# Reading an antibody interface on ThiS

The antibody Fv studied here covers a surface of strands and loops on ThiS, a thiamine biosynthesis protein from Gammaproteobacteria. Exposed isoleucine, valine and alanine side chains form hydrophobic patches there, interspersed with acidic residues and a polar loop.

Target sequence: MDKIEFILNDKEELIEQNSSLLLLIKRKKIQERNIAIEVNQKIIPKSEWNDFKIKQNDIIEVVTAIGGG

Starting design: VH: EVQLVESGGGLVQPGGSLRLSCAASGYDLKYYRTHWVRQAPGKGLEWVGMITAYFDVTRFNPNFKDRFTISADTSKNTAYLQMNSLRAEDTAVYYCATAYGDVFAFNYWGQGTLVTVSS VL: DIQMTQSPSSLSASVGDRVTITCKSSQSLLRSIIRRNFLAWYQQKPGKAPKLLIYWADKLESGVPSRFSGSGSGTDFTLTISSLQPEDFATYYCQQSFSKPYTFGQGTKVEIK

Folding the sequences together gives this model.
């Protein structure tokens, strides 16, 4: 299995090629409530997480709705 | 097609408040960050802050803590900068900007709106 | 905060000259695993919004003439104009997007000799 290199919340990460956002969320045990996911500064809605394949050099940020702004 | 238009600038007294608007077209502002950048006359560029409109999550340059707020109305495809307790040093042209697509830099800017804080 | 220092603050040059502008960051802008420097260059003419020229330190934005190029990595970056044209007289800014708050260099004004 080839691995791809990406960023999650400013940390360098590896995952298997063709992995979904949903797989990443489950593997990292990220709570799914009250979060949004930005990939390359664009929001990916929860309905798309299972079908969204992470790519080499993606920059992924978890946005949490706890504080507002 | 992508376009940003600022409005709401003008003359305001020190201690006053003003609300700027950034109307976006050609894309859905809900899914992209909207940034505010200002430029005092004859000076350089200063990042004010940003909003992720999906959850109304904001980040600010610490220099503006507690005086400015950023919000959005996704039904109007518009972001806002609320400025309170204005000082003469806040006199500047205010731009909104976005990094659209995979560019990771501000490839779209509005034309700016001037705020003058003067007695 | 990451400070961005440009050099020189201003310069005078003739049409056809090769111009170089440097930008130094107080911290590395490189994310090593993805091999990207989070550095952009903007051009600004009087009364106009900034225009993106270069992103990721060395990638030319669409529609920008090929006489513009960016180089460098880590903390030291250069914008080069290989043959200065009349429309290139402007102020140039570098900007980091590595960490918030995002910060700009103080600008470099390029003037006609």
């Amino acid at each position: 299995m080839d691995k791809i290199e990406f960023i999650l919340n400013d940390k360098e990460e590896l995952i298997e090629q063709n992995s979904s956002l949903l797989l990443l969320i489950k593997r990292k045990k990220i709570q799914e409530r009250n979060i949004a996911i930005e990939v390359n500064q664009k929001i990916i809605p929860k309905s798309e997480w299972n079908d969204f394949k992470i790519k080499q050099n993606d920059i992924i940020e978890v946005v949490t709705a706890i504080g507002g702004g | 097609e992508v376009q940003l238009v600022e409005s709401g600038g003008g003359l305001v007294q020190p201690g006053g408040s003003l609300r700027l608007s950034c109307a976006a077209s050609g894309y859905d502002l809900k899914y992209y960050r909207t940034h505010w950048v200002r430029q005092a006359p004859g000076k350089g560029l200063e990042w004010v802050g940003m909003i992720t409109a999906y959850f109304d999550v904001t980040r600010f340059n610490p220099n503006f803590k507690d005086r400015f707020t950023i919000s959005a109305d996704t039904s109007k495809n518009t972001a806002y900068l609320q400025m309170n307790s204005l000082r003469a040093e806040d006199t500047a042209v205010y731009y909104c900007a976005t990094a659209y697509g995979d560019v990771f830099a501000f490839n779209y800017w509005g034309q700016g709106t001037l705020v003058t804080v003067s007695s | 905060d990451i400070q961005m220092t440009q050099s020189p603050s201003s310069l005078s040059a003739s049409v056809g000259d090769r111009v170089t502008i440097t930008c130094k960051s107080s911290q590395s802008l490189l994310r090593s695993i993805i091999r990207r420097n989070f550095l952009a260059w903007y051009q600004q003419k009087p009364g106009k919004a900034p225009k993106l020229l270069i992103y990721w330190a060395d990638k030319l934005e669409s529609g920008v003439p090929s006489r513009f190029s960016g180089s460098g990595s880590g903390t030291d970056f250069t914008l080069t104009i290989s043959s200065l044209q009349p429309e290139d007289f402007a102020t140039y800014y570098c900007q980091q997007s590595f960490s918030k708050p995002y910060t700009f260099g103080q600008g470099t004004k390029v003037e006609i000799k």

All structures and binding effects are a prediction model's estimates, presumably sensible but never measured. Numbering is sequential along each chain. H: and L: mark the binder's heavy and light chains, and target residues have no prefix. Each step mutates the current lead, initially the starting design.

## CDR-H3 and its light-chain neighbours

Step 1. What do H:A99->S and H:Y100->W do to binding?

Prediction: They are predicted to improve it, and both enter the current lead. Alanine only grazes Q41, whereas the serine hydroxyl hydrogen-bonds to it, and H:D102 gains contact with N40. Neither aromatic residue at H:100 has a steady target contact, so serine is the likelier contributor, though it is not tested alone.

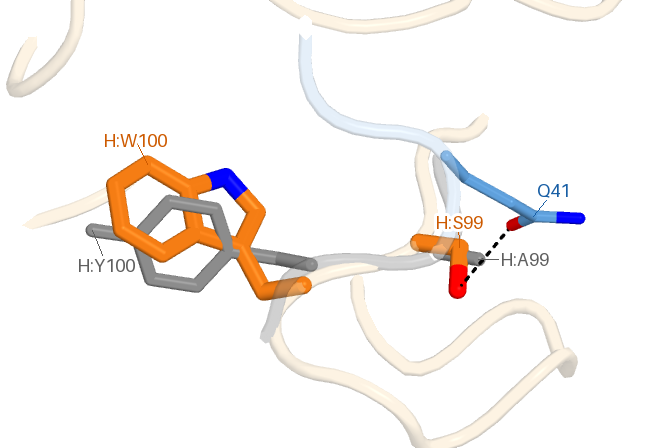
H:A99->S and H:Y100->W near Q41, with old side chains gray, new ones orange and target residues blue. Dashes in these pictures mark polar contacts in a single prediction; the text counts only contacts that most of the models share.

Step 2. How do H:F104->P and L:I33->V fare?

Prediction: Predicted binding is reduced. Phenylalanine lies against N40, Q41 and I59, while proline only brushes Q41. Valine keeps E5 and E12 but loses I7. Both mutations give up hydrophobic contact, a plausible cost.

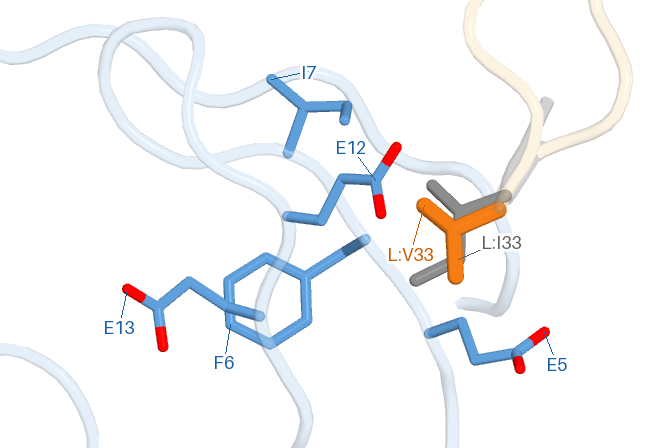
L:I33->V beside target E5, I7 and E12.

Step 3. What follows from H:S99->N with L:Y102->L?

Prediction: Predicted binding is about unchanged, so the current lead stays. Asparagine preserves the hydrogen bond to Q41, and leucine loses only a marginal contact with that residue. New contacts from H:V57, H:T58 and H:R59 to the target's tail, at G68 and G69, bring no evident net gain.

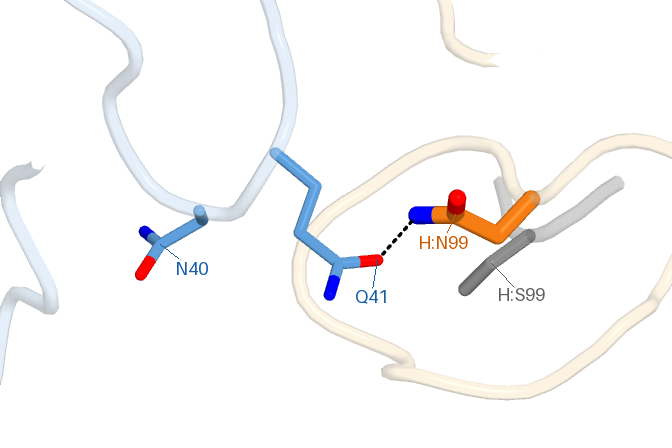
H:S99->N beside target N40 and Q41.

## CDR-H2 and the interface salt bridges

Step 4. What happens with H:F55->Y and L:R31->Y?

Prediction: The pair is predicted to impair binding. H:F55 spans N34, I35, A36, V63, T64 and A65, but tyrosine retains just A36 and A65. At L:31, tyrosine keeps I7 and replaces the salt bridge to D10 with a hydrogen bond. Either loss could matter.

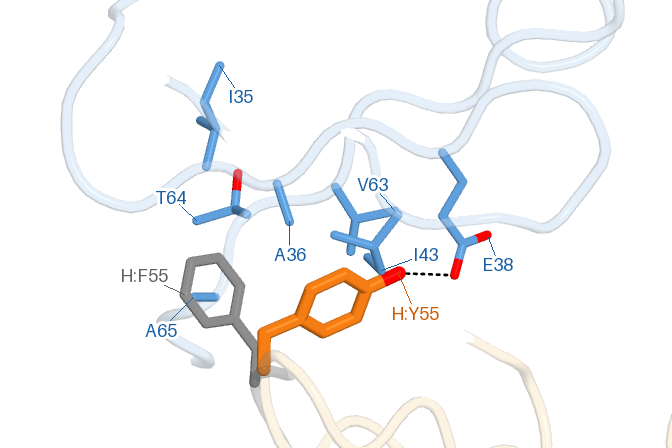
H:F55->Y among target I35, A36, V63 and A65.

Step 5. How does H:F55->Y fare alongside H:G101->S?

Prediction: Predicted binding falls sharply. Tyrosine touches A36, I43 and A65 but loses the rest of the patch, perhaps because its hydroxyl is costly to bury. Serine, like glycine, scarcely reaches N40, so the contacts do not reveal its share of the loss.

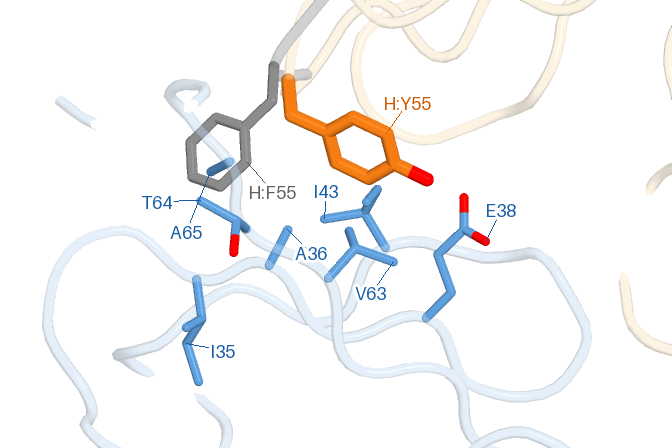
H:F55->Y with target A36, I43, V63 and A65.

Step 6. What about H:R33->K together with H:F55->Y?

Prediction: These mutations are predicted to impair binding greatly. Arginine's broad charged group bridges both E38 and E61, while lysine here pairs only with E38. Tyrosine finds a hydrogen bond to the I35 backbone but leaves N34, V63 and T64.

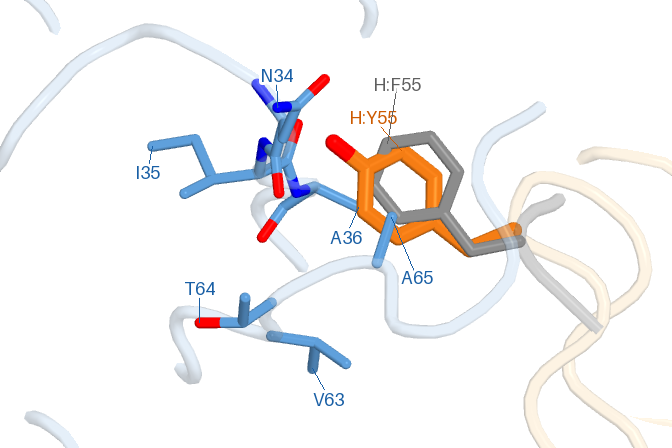
H:F55->Y near target N34, I35, A36 and V63.

Step 7. And if H:R33->K is paired with H:F55->V?

Prediction: Predicted binding stays about level, and neither mutation is kept. Lysine now reaches both glutamates, and valine contacts I35, A36 and V63. Nearby, H:T52 trades I43 for V63. This design differs from that of step 6 only at H:55, suggesting that the patch prefers a small nonpolar side chain to tyrosine.

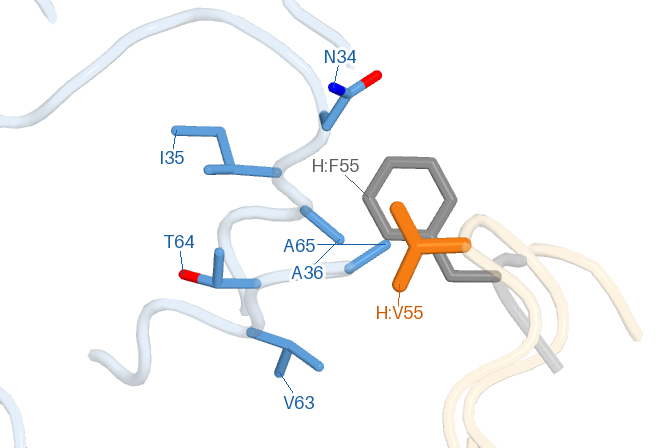
H:F55->V beside target I35, A36 and V63.

Step 8. What is the effect of H:R33->S and H:Y54->E?

Prediction: Predicted binding is greatly reduced. The complex cannot be modelled reliably, so the new contacts are unknown. In the current lead, H:R33 pairs with E38 and E61 while H:Y54 covers A36 and I43. Removing a positive charge and adding a negative one probably suits this acidic, partly hydrophobic area poorly.

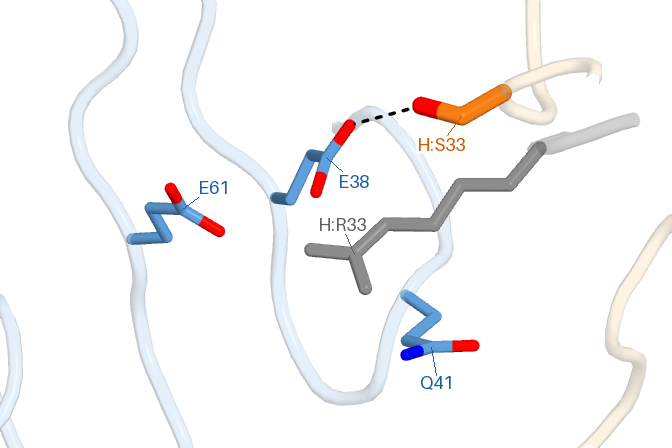
H:R33->S with target E38, Q41 and E61.

## CDR-L1 and the heavy-chain contacts

Step 9. How does binding respond to H:Y32->M and L:I34->L?

Prediction: It is predicted to weaken. Methionine still touches K42, and leucine keeps isoleucine's partners I7, N57 and I59. L:R31 loses contact with I7, hinting that the different branching disturbs the loop, but the contacts explain little else.

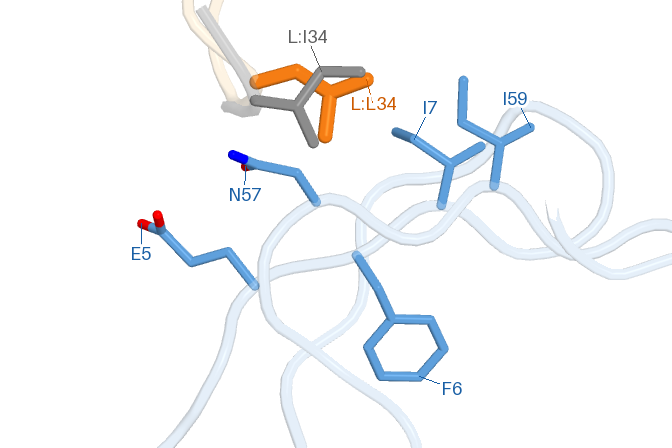
L:I34->L among target I7, N57 and I59.

Step 10. What comes of H:V57->W and L:I33->Y?

Prediction: There is little change in predicted binding, and the current lead stands. Tryptophan contacts V63 just as valine does. Tyrosine adds contacts with F6 and E13, including a hydrogen bond to the E13 backbone. However, H:T52 loses its hydrogen bond to E38, so gains and losses may cancel.

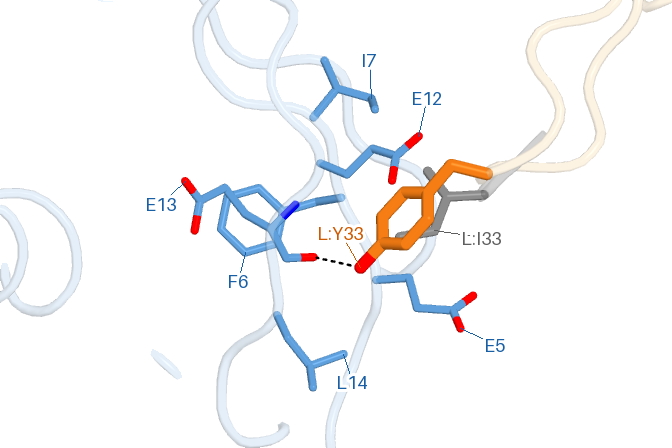
L:I33->Y along target E5, F6, I7, E12 and E13.

Step 11. What do L:R31->K and L:S32->R do?

Prediction: They leave predicted binding essentially unchanged and are not carried forward. Lysine reproduces arginine's contact with I7 and its salt bridge to D10, suggesting that either long, positive side chain serves. At L:32, arginine only skims E12, as serine does.

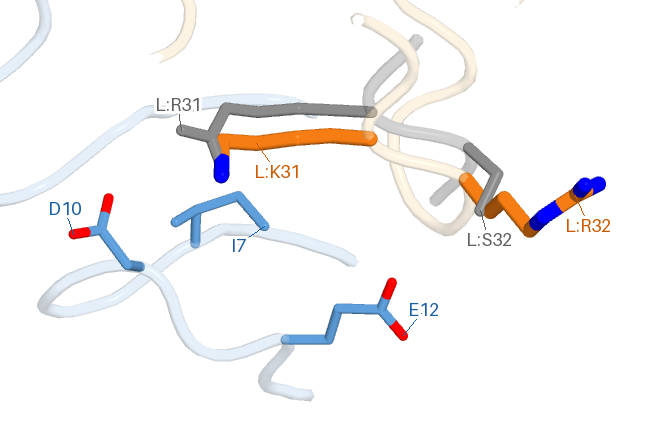
L:R31->K and L:S32->R near target I7, D10 and E12.

Step 12. How do H:Y31->L and H:V57->L compare with the current lead?

Prediction: Predicted binding is much the same, so the current lead remains. H:L31 still rests on I43 and keeps the hydrogen bond between their backbones, which needs no particular side chain. H:L57 sits more loosely against V63, and H:T52 loses E38 and I43. The contacts do not explain why these losses cost so little.

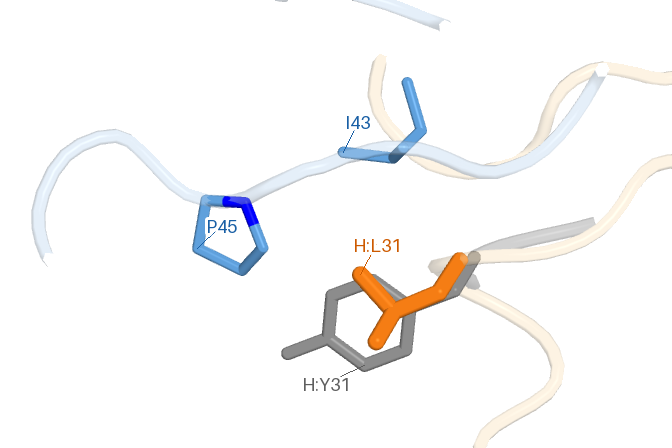
H:Y31->L beside target I43 and P45.

## The surface around I59

Step 13. What results from H:F104->D with L:I34->L?

Prediction: A large reduction in binding is predicted. Aspartate hydrogen-bonds to Q41 but gives up the ring's contacts with N40 and I59. Leucine behaves as in step 9, with L:R31 again losing I7. The steeper drop here may reflect putting a charge where a hydrophobic ring fits.

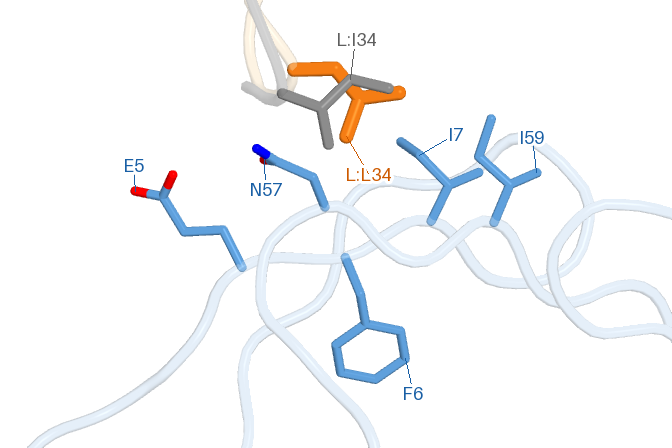
L:I34->L facing target I7, N57 and I59.

Step 14. What happens with L:S32->E and L:I34->H?

Prediction: Predicted binding is strongly reduced. Histidine retains I7 and I59 but loses N57, and glutamate lacks even serine's faint contact with E12. A polar ring between isoleucines and a negative charge near an acidic strand are both plausible liabilities.

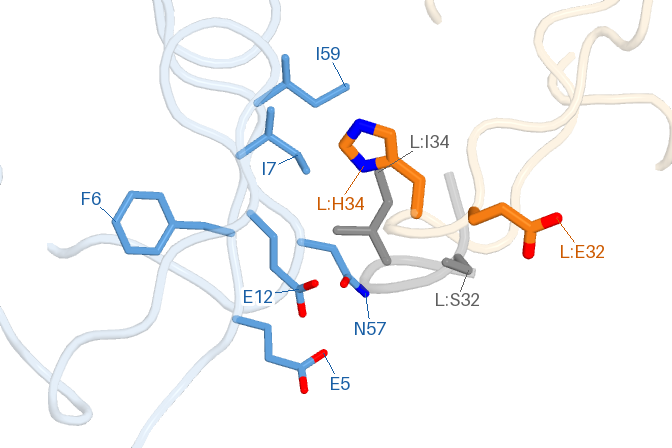
L:I34->H and L:S32->E with target I7, E12, N57 and I59.

Step 15. How do H:F104->L and L:I34->Y fare?

Prediction: Together they are predicted to impair binding severely. Leucine keeps Q41 and I59 but loses N40. Tyrosine keeps isoleucine's partners, adds F6 and hydrogen-bonds to the I7 backbone. These contacts do not account for so large a drop, though the bulkier ring may strain the fit.

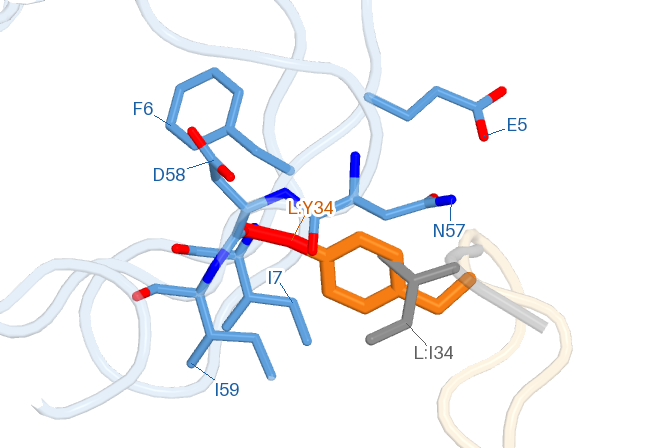
L:I34->Y near target F6, I7, N57 and I59.

## The Q41 loop and its surroundings

Step 16. What is the effect of H:Y31->M and H:R33->S?

Prediction: Predicted binding is reduced. Methionine preserves both the backbone hydrogen bond and the packing with I43. Serine, short and uncharged, hardly reaches E38 or Q41 and forms neither of arginine's salt bridges, making it the more likely cause.

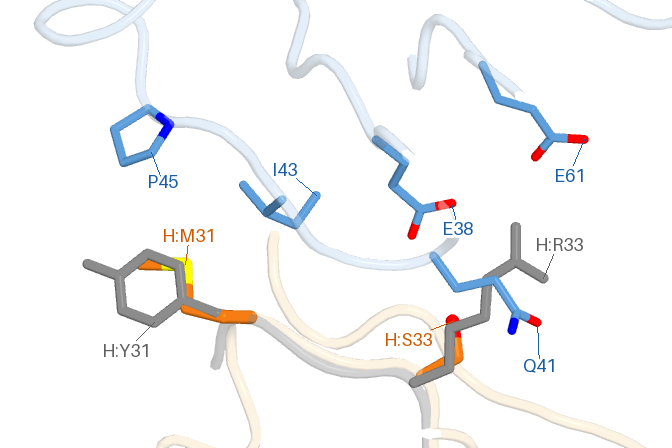
H:Y31->M and H:R33->S with target E38, Q41, I43 and E61.

Step 17. What follows from H:F55->L and H:D102->E?

Prediction: Predicted binding is improved, and both mutations join the current lead. Leucine releases N34 and T64 but holds the nonpolar I35, A36, V63 and A65. Aspartate simply touches N40, whereas the longer glutamate also hydrogen-bonds to it and forms a salt bridge with K55. That reach may outweigh its closeness to the negative D58, although neither mutation is tested separately.

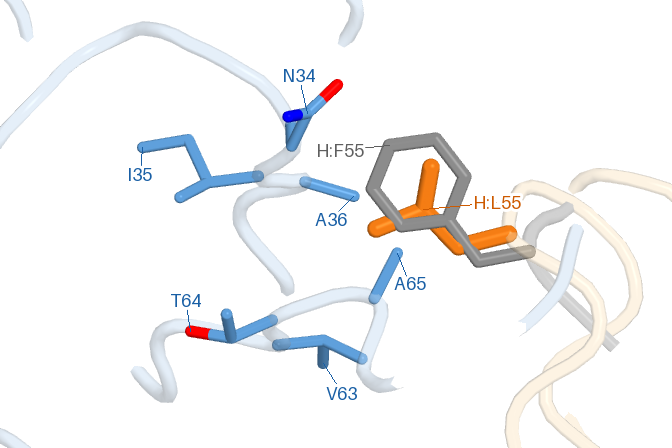
H:F55->L among target I35, A36, V63 and A65.

Step 18. What do H:F104->L and L:I33->G do?

Prediction: They are predicted to impair binding relative to the updated lead. Leucine touches N40, Q41 and I59, as phenylalanine does, though perhaps less snugly. Glycine keeps a backbone hydrogen bond to E12 but has no side chain to lay against E5 and E12.

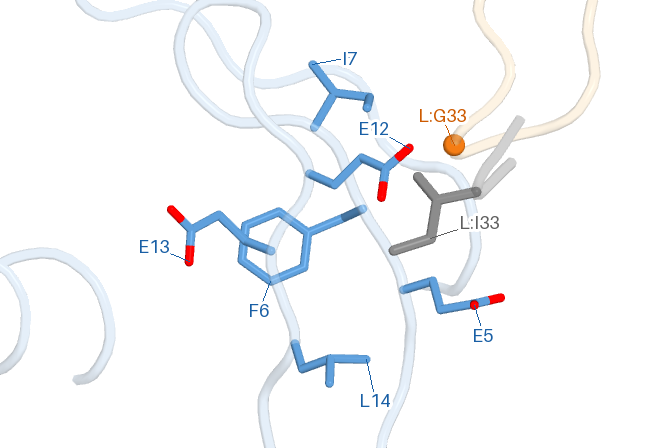
L:I33->G beside target E5, I7 and E12.

## The whole interface

The best design overall comes from step 17 and carries H:F55->L, H:A99->S, H:Y100->W and H:D102->E. Its predicted binding is improved over the start, and its interface is modelled with confidence.

Final design: VH: EVQLVESGGGLVQPGGSLRLSCAASGYDLKYYRTHWVRQAPGKGLEWVGMITAYLDVTRFNPNFKDRFTISADTSKNTAYLQMNSLRAEDTAVYYCATSWGEVFAFNYWGQGTLVTVSS VL: DIQMTQSPSSLSASVGDRVTITCKSSQSLLRSIIRRNFLAWYQQKPGKAPKLLIYWADKLESGVPSRFSGSGSGTDFTLTISSLQPEDFATYYCQQSFSKPYTFGQGTKVEIK

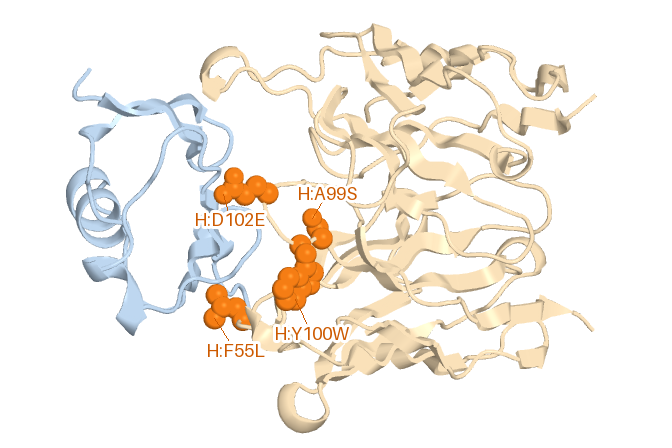
The final complex, with the target pale blue, the binder pale orange and side chains that differ from the start as orange spheres.

The predictions favor well-fitted nonpolar side chains on the target's hydrophobic patches: leucine or a similar residue at H:55 against I35, A36 and V63, phenylalanine at H:104 against Q41 and I59, and isoleucine at L:34 between I7 and I59. They also favor long, positive side chains at H:33 for E38 and E61 and at L:31 for D10, a hydrogen-bonding residue at H:99 for Q41, and glutamate at H:102 for N40 and K55. H:31 and H:57 appear more tolerant of substitution.

Because the mutations come in pairs, individual preferences remain inferences. Within that limit, the predictions favor avoiding tyrosine at H:55, serine at H:33, smaller side chains at L:33, replacement of H:F104 or L:I34, and new negative charges near the target's acidic residues without a positive partner.